Side-chain choices in a minibinder for an ABM domain protein

The target is an ABM domain-containing protein from Silvanigrellaceae, or possibly one domain of it, and the binder is a helical protein of 67 residues. All structures and outcomes here are computed predictions, untested by experiment.

Target sequence: MTNNTVLSDIYNVAKPGKEILAVFAKVKVIPGNEQFFKEEMAKIVPLTLNEEGAYCYILHESLDDKSEFTLYEQWESEEHLQAHLSSAHMNQFFHAVKDIMQTGFPEIKTYKNII

Starting design: MSDEELLEFLKEQLKRASKAEFPLIFGVIVDDAGADLDYLEKVAEESDDPQIKRIAKFVKRYKKNNQ

Predicted structure:
């Protein structure tokens, strides 16, 4: 029972039918900064997964362009997402990476699940 | 810049940025400006401009989360 709960937490994705706020955050880094970006992301992932209302927080790198990343997230509510985006670790993260992003800012889109 | 100028700048960013983008931009802007967050909140709360008053809520949240 207990170890299965821990494994579930590693794959903490909302069950089918649960209403969640889904987020896709796309980042293009200036070429050459990919490893630095991944290292900074690695610092915030465990902190984010400990936040109230965080269900999923997974960084993906593009198979077509090594400078492109997409973060897939699931949150309990808009309020939880806003608390996350206002958190100390996100502020520190954005300070660290804002100058190595090609557009200066990630492209963040929010969705609700319908299936 | 003055606190009033900073609040006008943040108001402009609030219009441009998506709801998800603004908290990230807000934190960097107030940090780089070296803003006195208590005073900034007071000036924003006392404004007659509803958009500036909304910024007071962001200041309050930022203080709570970044103590």
């Amino acid at each position: 029972m207990t170890n299965n709960t821990v494994l579930s937490d590693i794959y903490n994705v909302a069950k089918p039918g649960k209403e969640i706020l889904a987020v896709f955050a796309k980042v293009k880094v200036i070429p050459g900064n990919e490893q630095f970006f991944k290292e900074e992301m690695a610092k915030i992932v465990p902190l984010t997964l400990n936040e109230e209302g965080a269900y999923c927080y997974i960084l993906h790198e593009s198979l077509d362009d090594k400078s492109e990343f997409t973060l897939y997230e699931q949150w309990e509510s808009e309020e939880h997402l806003q608390a996350h985006l206002s958190s100390a670790h996100m502020n520190q993260f954005f300070h660290a990476v804002k100058d190595i992003m090609q557009t200066g800012f990630p492209e963040i889109k929010t969705y609700k699940n319908i299936i | 810049m003055s606190d009033e100028e900073l609040l006008e700048f943040l108001k402009e960013q609030l219009k441009r940025a998506s709801k998800a983008e603004f908290p990230l931009i807000f934190g960097v802007i107030v940090d780089d400006a070296g803003a006195d967050l208590d005073y900034l909140e007071k000036v924003a709360e006392e404004s007659d401009d509803p958009q500036i008053k909304r910024i007071a809520k962001f200041v309050k949240r930022y203080k709570k989360n970044n103590q």

The binder begins with its second and fourth helices against the target. On helix 2, Leu24 lies among the target's Leu85, Met90, Phe94 and Phe105, while Asp31 hydrogen bonds to the target's Asn91 and His95. Helix 4 follows the target from Ser86 to Asn91.

Each candidate is built from, and compared with, the best design so far, called the reference. Substitutions are always in the binder, and residues numbered above 67 always belong to the target.

Is binding diminished by changing tyrosine 62 to phenylalanine?

Prediction: No, it is enhanced, and this candidate becomes the reference. On helix 4, Tyr62 both touches and hydrogen bonds to the target's Asn91. Phenylalanine keeps the contact without the hydroxyl, and a backbone hydrogen bond appears between the binder's Asn65 and the target's Ala88. The ring seems to be enough here, perhaps letting the helix settle differently.

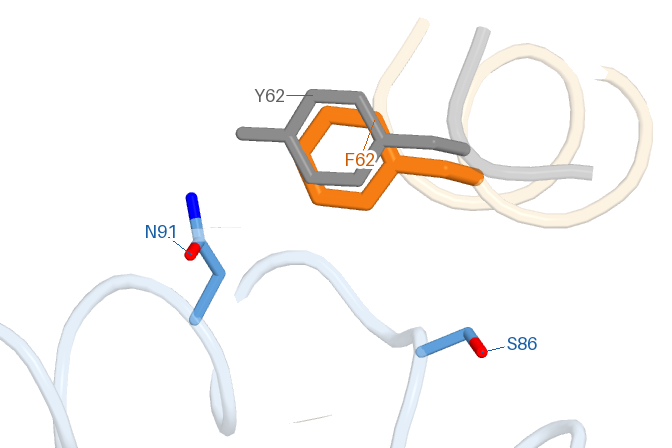
Tyrosine 62 to phenylalanine near Ser86 and Asn91, with the old side chain gray, the new one orange and target residues blue. In every panel, a dashed line is a polar contact in that particular model; a bond that most other predictions lack is treated as absent in the text.

What is the verdict on glutamate 21 to glutamine?

Prediction: Favourable; binding improves and the substitution is kept. Both side chains reach from helix 2 to the target's Phe105, but glutamine also hydrogen bonds to the backbone of Pro106. Its amide can donate to a carbonyl, which a charged glutamate cannot, and this plausibly explains the gain. Farther off, the binder's Arg61 forms a salt bridge with Glu79.

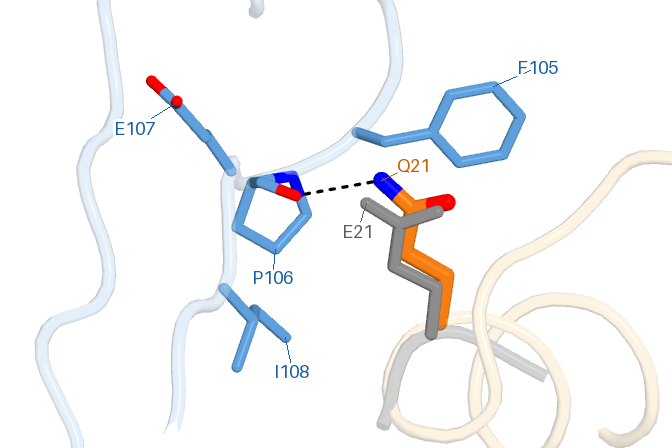
Glutamate 21 to glutamine beside the target's Phe105, Pro106 and Ile108.

How does lysine 19 to arginine compare with the reference?

Prediction: It probably matches the reference, so lysine stays. Arginine turns a simple contact with the target's Glu78 into a salt bridge and retains the backbone hydrogen bond to Gln82, but the binder's Gln21 leaves Phe105. The changes may offset each other.

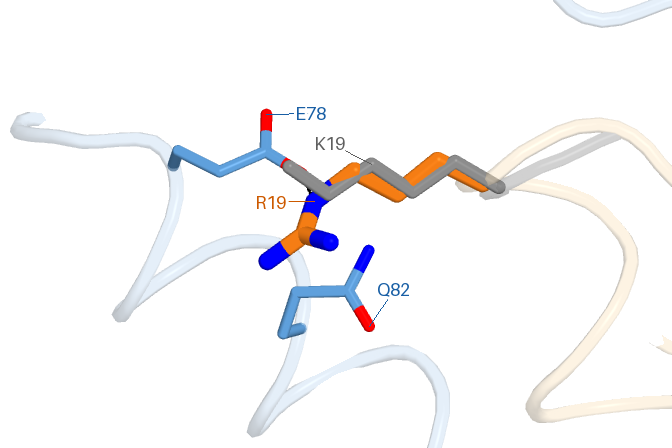
Lysine 19 to arginine near the target's Glu78 and Gln82.

Is binding diminished by combining alanine 20 to valine, aspartate 31 to glycine and aspartate 32 to serine?

Prediction: Yes, greatly, and the candidate is dropped. It has no reliable placement on the target. In the reference, Ala20 meets the target's Ile108, Asp31 bonds to Asn91 and His95, and Asp32 only grazes His95. Glycine cannot make those side-chain bonds and tends to loosen helices, but the blame cannot be divided among these helix 2 changes.

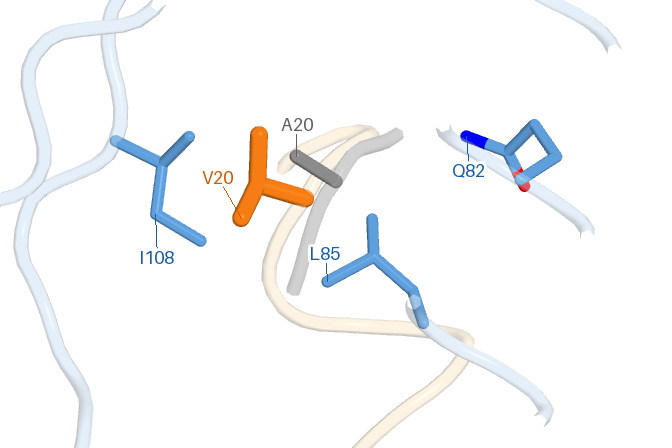
Alanine 20 to valine, with the variant laid onto the earlier design's pose near the target's Gln82, Leu85 and Ile108.

What is the verdict on isoleucine 25 to glutamine?

Prediction: Unfavourable, with weaker binding, so isoleucine stays. Glutamine still reaches the target's Phe105 from helix 2, but the binder's Gln21 loses that ring and Asn65 loses Ala83. In this design, a polar replacement may support the surrounding contacts less well.

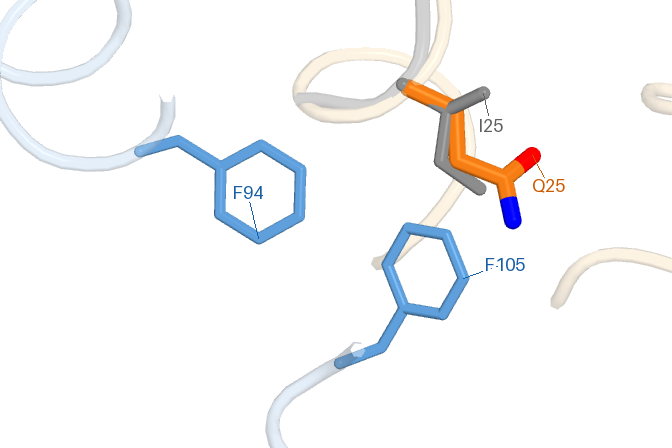
Isoleucine 25 to glutamine near the target's Phe94 and Phe105.

How does leucine 24 to isoleucine compare with the reference?

Prediction: It probably underperforms by a wide margin and is set aside. Leu24 nestles among the target's Leu85, Met90, Phe94 and Pro106, whereas the isoleucine variant finds no dependable binding arrangement. The two residues are equally large and similarly hydrophobic, so shape is the likely issue: isoleucine branches next to the backbone and suits a helix less well.

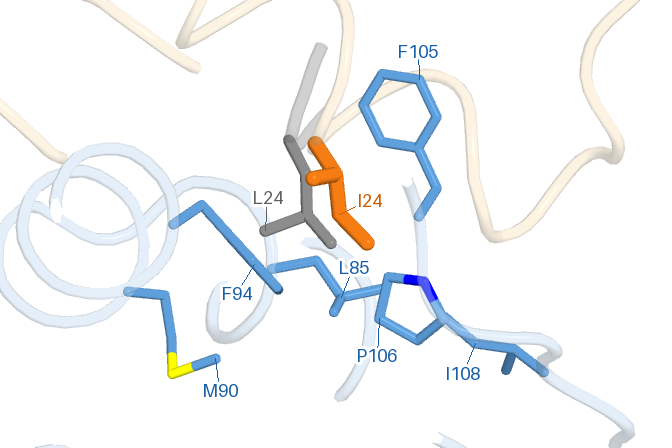
Leucine 24 to isoleucine among the target's Leu85, Met90, Phe94 and Pro106.

Is binding diminished by changing alanine 17 to histidine?

Prediction: No, it is enhanced, and histidine is carried forward. Ala17, in the loop before helix 2, has no lasting contact with the target. Histidine reaches the target's Phe105, and this pairing of rings may outweigh the contact that the binder's Leu24 loses with Met90.

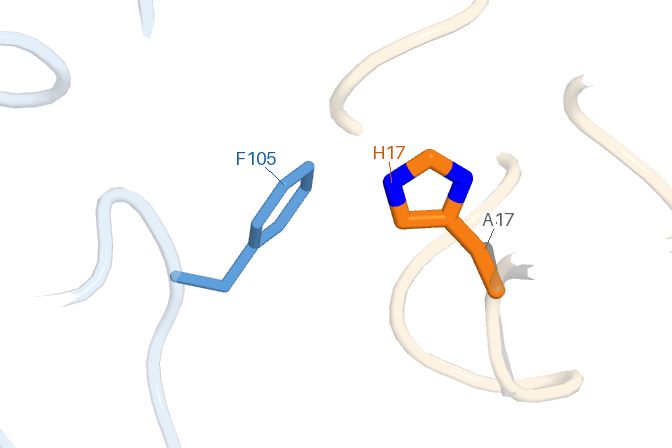
Alanine 17 to histidine beside the target's Phe105.

What is the verdict on isoleucine 25 to glycine, glutamate 41 to leucine and arginine 61 to valine together?

Prediction: Strongly unfavourable, with much weaker binding; none is kept. Gly25 only skims the target's Phe94 and Phe105. Val61 gives up arginine's salt bridge to Glu79 and its contacts with Gln82 and Ala83, while position 41, on helix 3, stays clear of the target. The binder's Asn65 also trades its earlier contacts for a hydrogen bond to the Ser86 backbone. Both contacting helices are affected, leaving no single culprit.

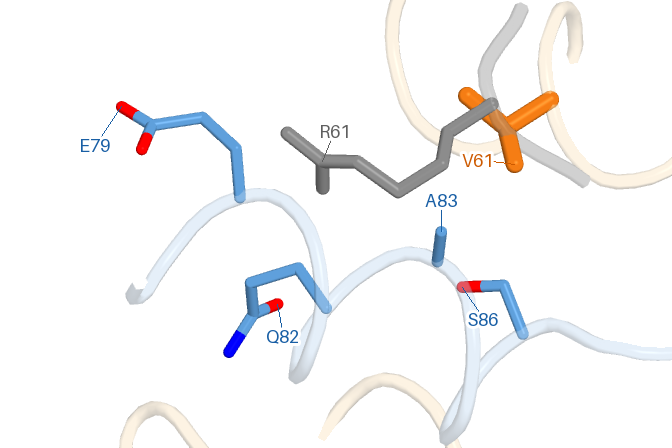
Arginine 61 to valine near the target's Glu79, Gln82, Ala83 and Ser86.

How does isoleucine 25 to glycine alone compare with the reference?

Prediction: It probably underperforms, and the reference stands. Contact with the target's Phe105 becomes marginal, and the binder's Asn65 again loses Ala83, Ser86 and its backbone bond to Ala88. The decline is smaller than in the preceding candidate, suggesting that the changes at 41 or 61 added to the cost there.

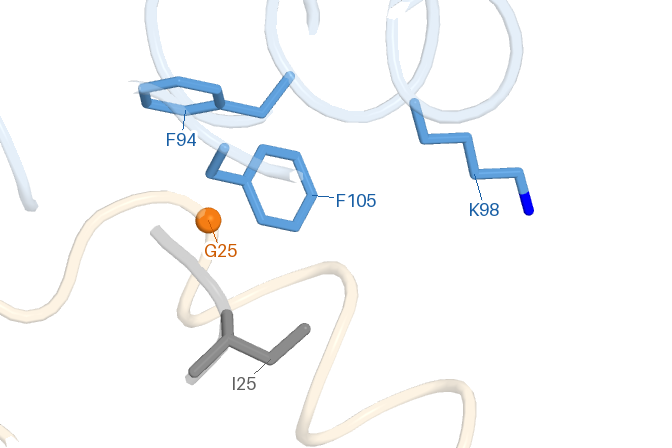
Isoleucine 25 to glycine near the target's Phe94, Lys98 and Phe105.

Is binding diminished by combining proline 23 to alanine, arginine 54 to glutamate and asparagine 65 to glutamine?

Prediction: No, it is enhanced, and all three enter the reference. Ala23 keeps proline's contact with the target's Leu85, Gln65 keeps Ala83 and Ser86 but not the Ala88 bond, and position 54 makes no steady contact. Helix 2 seems to shift: Gln21 gains Ile108, Ile25 gains Phe94, Leu24 exchanges Leu85 for Met90, and Lys19 lets go. Removing proline could contribute, but its effect is not isolated.

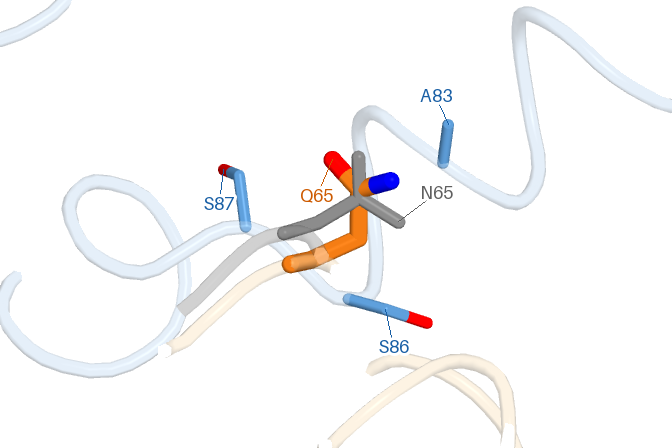
Asparagine 65 to glutamine beside the target's Ala83, Ser86 and Ser87.

What is the verdict on alanine 20 to proline?

Prediction: Neutral. Binding is essentially unchanged, and alanine stays. Either residue touches the target's Ile108. Proline is probably tolerated because this is the first turn of helix 2, where its missing backbone hydrogen costs little.

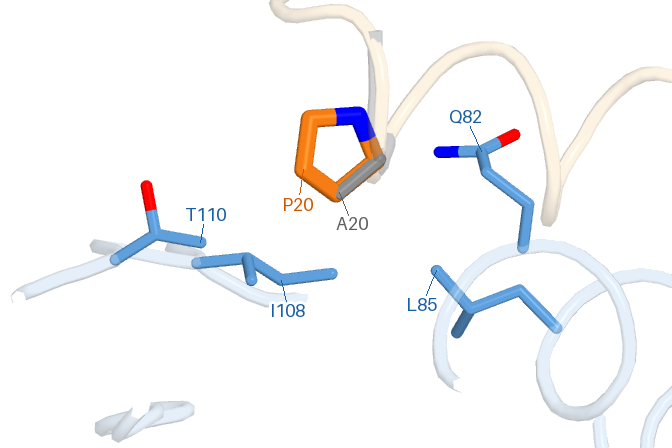
Alanine 20 to proline near the target's Leu85 and Ile108.

How does aspartate 3 to proline compare with the reference?

Prediction: It probably performs about equally and is not adopted. Position 3 lies at the start of helix 1, and neither side chain engages the target, so there is little at the interface to gain or lose.

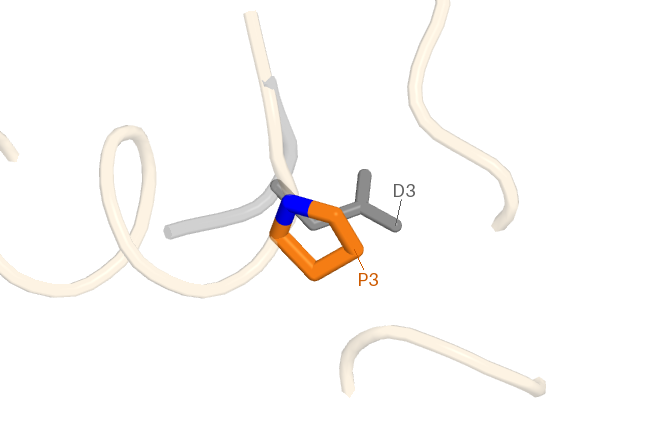
Aspartate 3 to proline, with no target residue close enough to be drawn.

Is binding diminished by changing glycine 27 to leucine?

Prediction: Yes, sharply, so glycine remains. Gly27, on helix 2, just brushes the target's Asn91 and His95. Leucine reaches Met90, Asn91 and Phe94, but the binder's His17 and Gln21 lose Phe105 and Ala20 loses Ile108. Although new hydrogen bonds form nearby, the added bulk appears to lever the helix out of its preferred seat.

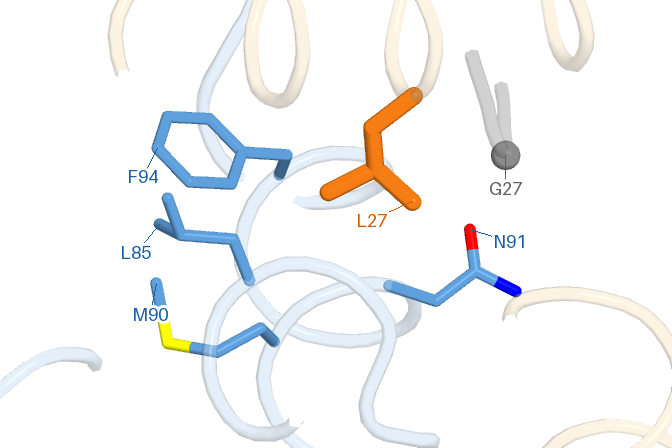
Glycine 27 to leucine against the target's Met90, Asn91 and Phe94.

What is the verdict on glycine 27 to serine, phenylalanine 62 to asparagine and glutamine 65 to threonine together?

Prediction: Strongly unfavourable, and the reference is retained. The complex cannot be modelled with confidence. Serine adds a side chain where room seems scarce, asparagine removes the ring beside the target's Asn91, and threonine shortens the reach toward Ala83 and Ser86. Any of these could contribute.

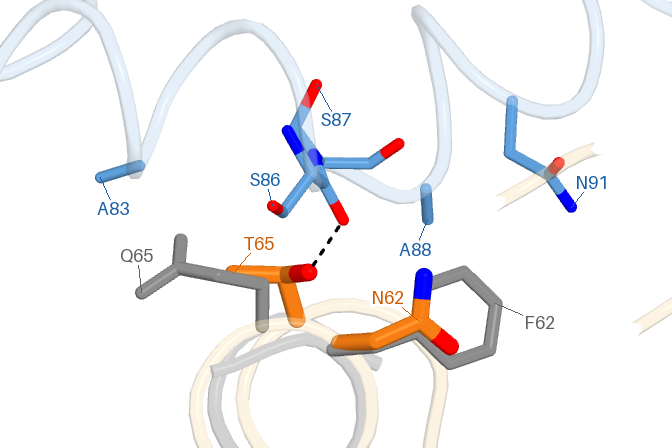
Glutamine 65 to threonine and phenylalanine 62 to asparagine near the target's Ala83, Ser86 and Asn91.

How does the combination of leucine 24 to alanine, aspartate 31 to glutamate and aspartate 32 to glutamate compare with the reference?

Prediction: It probably matches the reference and is not carried forward. Ala24 retains only the target's Phe94, Glu31 preserves the hydrogen bonds to Asn91 and His95, and Glu32 reaches Lys98 for a salt bridge. The binder's His17 and Gln21 leave Phe105, while Ile25 returns to it. New polar contacts may offset the smaller hydrophobic surface, so leucine is not indispensable at 24.

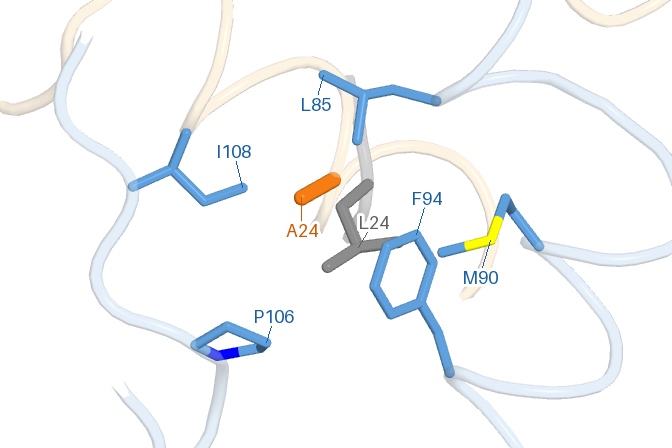
Leucine 24 to alanine among the target's Leu85, Met90, Phe94 and Pro106.

Is binding diminished by combining isoleucine 25 to glycine, phenylalanine 26 to leucine and arginine 61 to valine?

Prediction: No, it is enhanced, and this becomes the reference. Gly25 has only glancing contact with the target's Phe94 and Phe105, position 26 has no steady contact, and Val61 keeps only Gln82, without arginine's hydrogen bond. Meanwhile the binder's Leu24 swaps Met90 for Leu85, Phe58 gains Gln82 and Phe62 gains Ser86.

The same substitutions at 25 and 61 appeared in an earlier unfavourable candidate. This time Leu26 accompanies them instead of Leu41, and positions 23, 54 and 65 have changed. Smaller side chains may let the helices reseat in this setting, though no single substitution can take the credit.

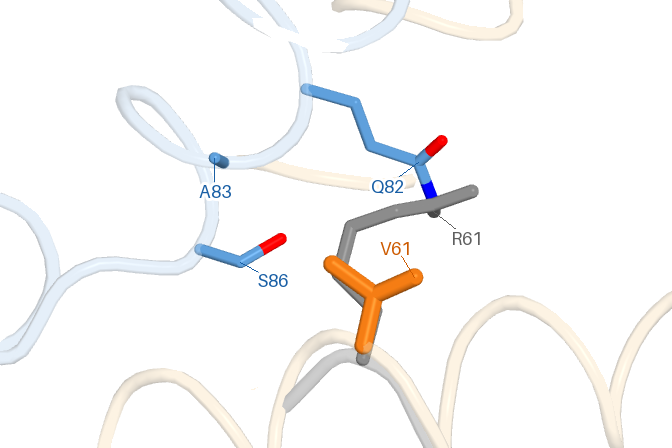
Arginine 61 to valine near the target's Gln82, Ala83 and Ser86.

What is the verdict on alanine 20 to asparagine, alanine 23 to glutamate and leucine 24 to glycine together?

Prediction: Strongly unfavourable, with much weaker binding; all are discarded. Asn20 adds contact with the target's Leu85, and Glu23 reaches Gln82 and hydrogen bonds to Ser86. Gly24, however, scarcely meets the hydrophobic patch, and the binder's His17 loses Phe105. Emptying that patch while placing polar groups against Leu85 is a plausible joint cause.

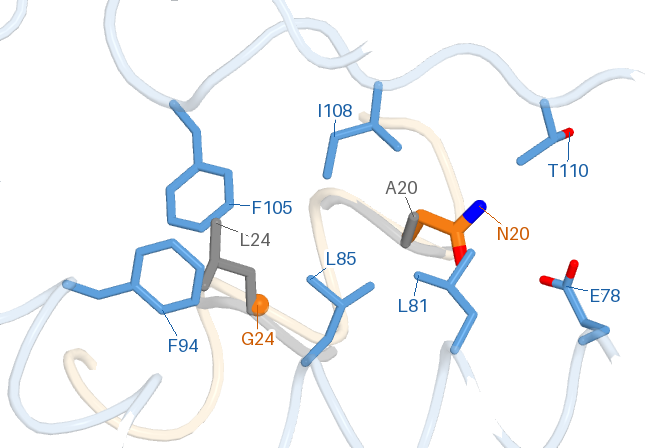
Leucine 24 to glycine and alanine 20 to asparagine near the target's Leu85, Phe94, Phe105 and Ile108.

How does the combination of leucine 24 to tyrosine, valine 61 to histidine and glutamine 65 to leucine compare with the reference?

Prediction: It probably falls far short and is rejected. No trustworthy arrangement emerges. Tyrosine may be too large for leucine's place among the target's Leu85, Phe94 and Pro106, but the side chains facing Gln82, Ala83 and Ser86 change as well, so the cause is unresolved.

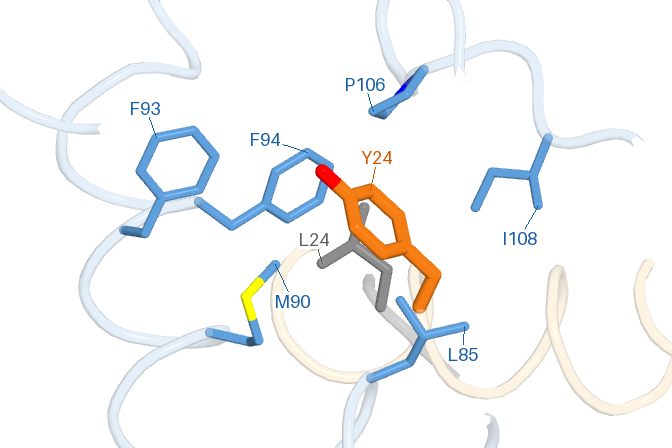
Leucine 24 to tyrosine among the target's Leu85, Met90, Phe94 and Pro106.

Is binding diminished by combining leucine 24 to lysine, valine 61 to asparagine and glutamine 65 to histidine?

Prediction: Yes, severely, and the reference is unchanged. The binder's position on the target is again uncertain. Lysine would bring a charge into the hydrophobic patch around the target's Leu85 and Phe94, which is usually costly, although the helix 4 changes facing Gln82 and Ser86 may share responsibility.

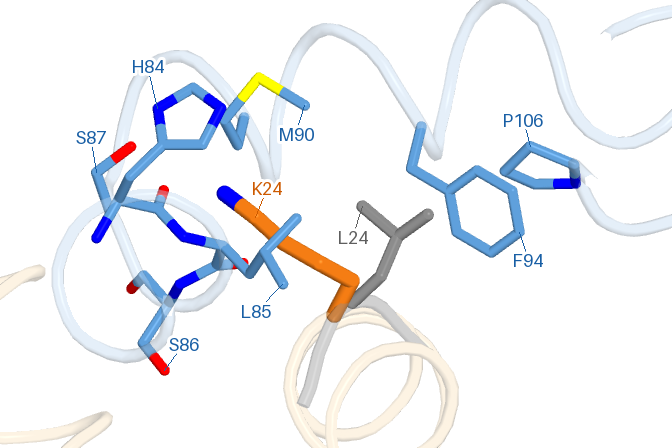
Leucine 24 to lysine, with the variant laid onto the earlier design's pose near the target's Leu85, Met90 and Phe94.

The best design overall is the candidate that introduces Gly25, Leu26 and Val61, inheriting His17, Gln21, Ala23, Glu54, Phe62 and Gln65. It is predicted to bind far better than the starting design, with a confidently modelled interface.

Final design: MSDEELLEFLKEQLKRHSKAQFALGLGVIVDDAGADLDYLEKVAEESDDPQIKEIAKFVKVFKKQNQ

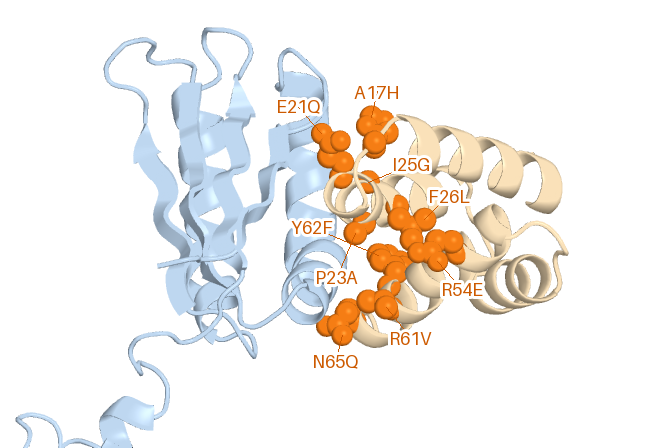
The whole final complex, with the target pale blue, the binder pale orange and side chains that differ from the start as orange spheres.

For this target, the predictions favour a helix laid across the hydrophobic surface of Leu85, Phe94, Phe105, Pro106 and Ile108. Leucine at binder position 24 sits at its centre, with compact residues at 20 and 23, glycine at 27, and Val28 against Phe94, His95 and Lys98. At one end, histidine at 17 meets Phe105 and glutamine at 21 bonds to the Pro106 backbone. At the other, an acidic residue at 31 bonds to Asn91 and His95. Helix 4 covers the stretch from Gln82 to Asn91 with Phe58, Val61, Phe62, Gln65 and Asn66, and phenylalanine is preferred to tyrosine at 62.

The clearest things to avoid are isoleucine at 24 and bulk at 27. Glycine, tyrosine and lysine at 24 are also suspect, though each is tried only alongside other changes. Positions 25 and 61 depend on their surroundings, so the predictions favour small residues there only together with the rest of the final design.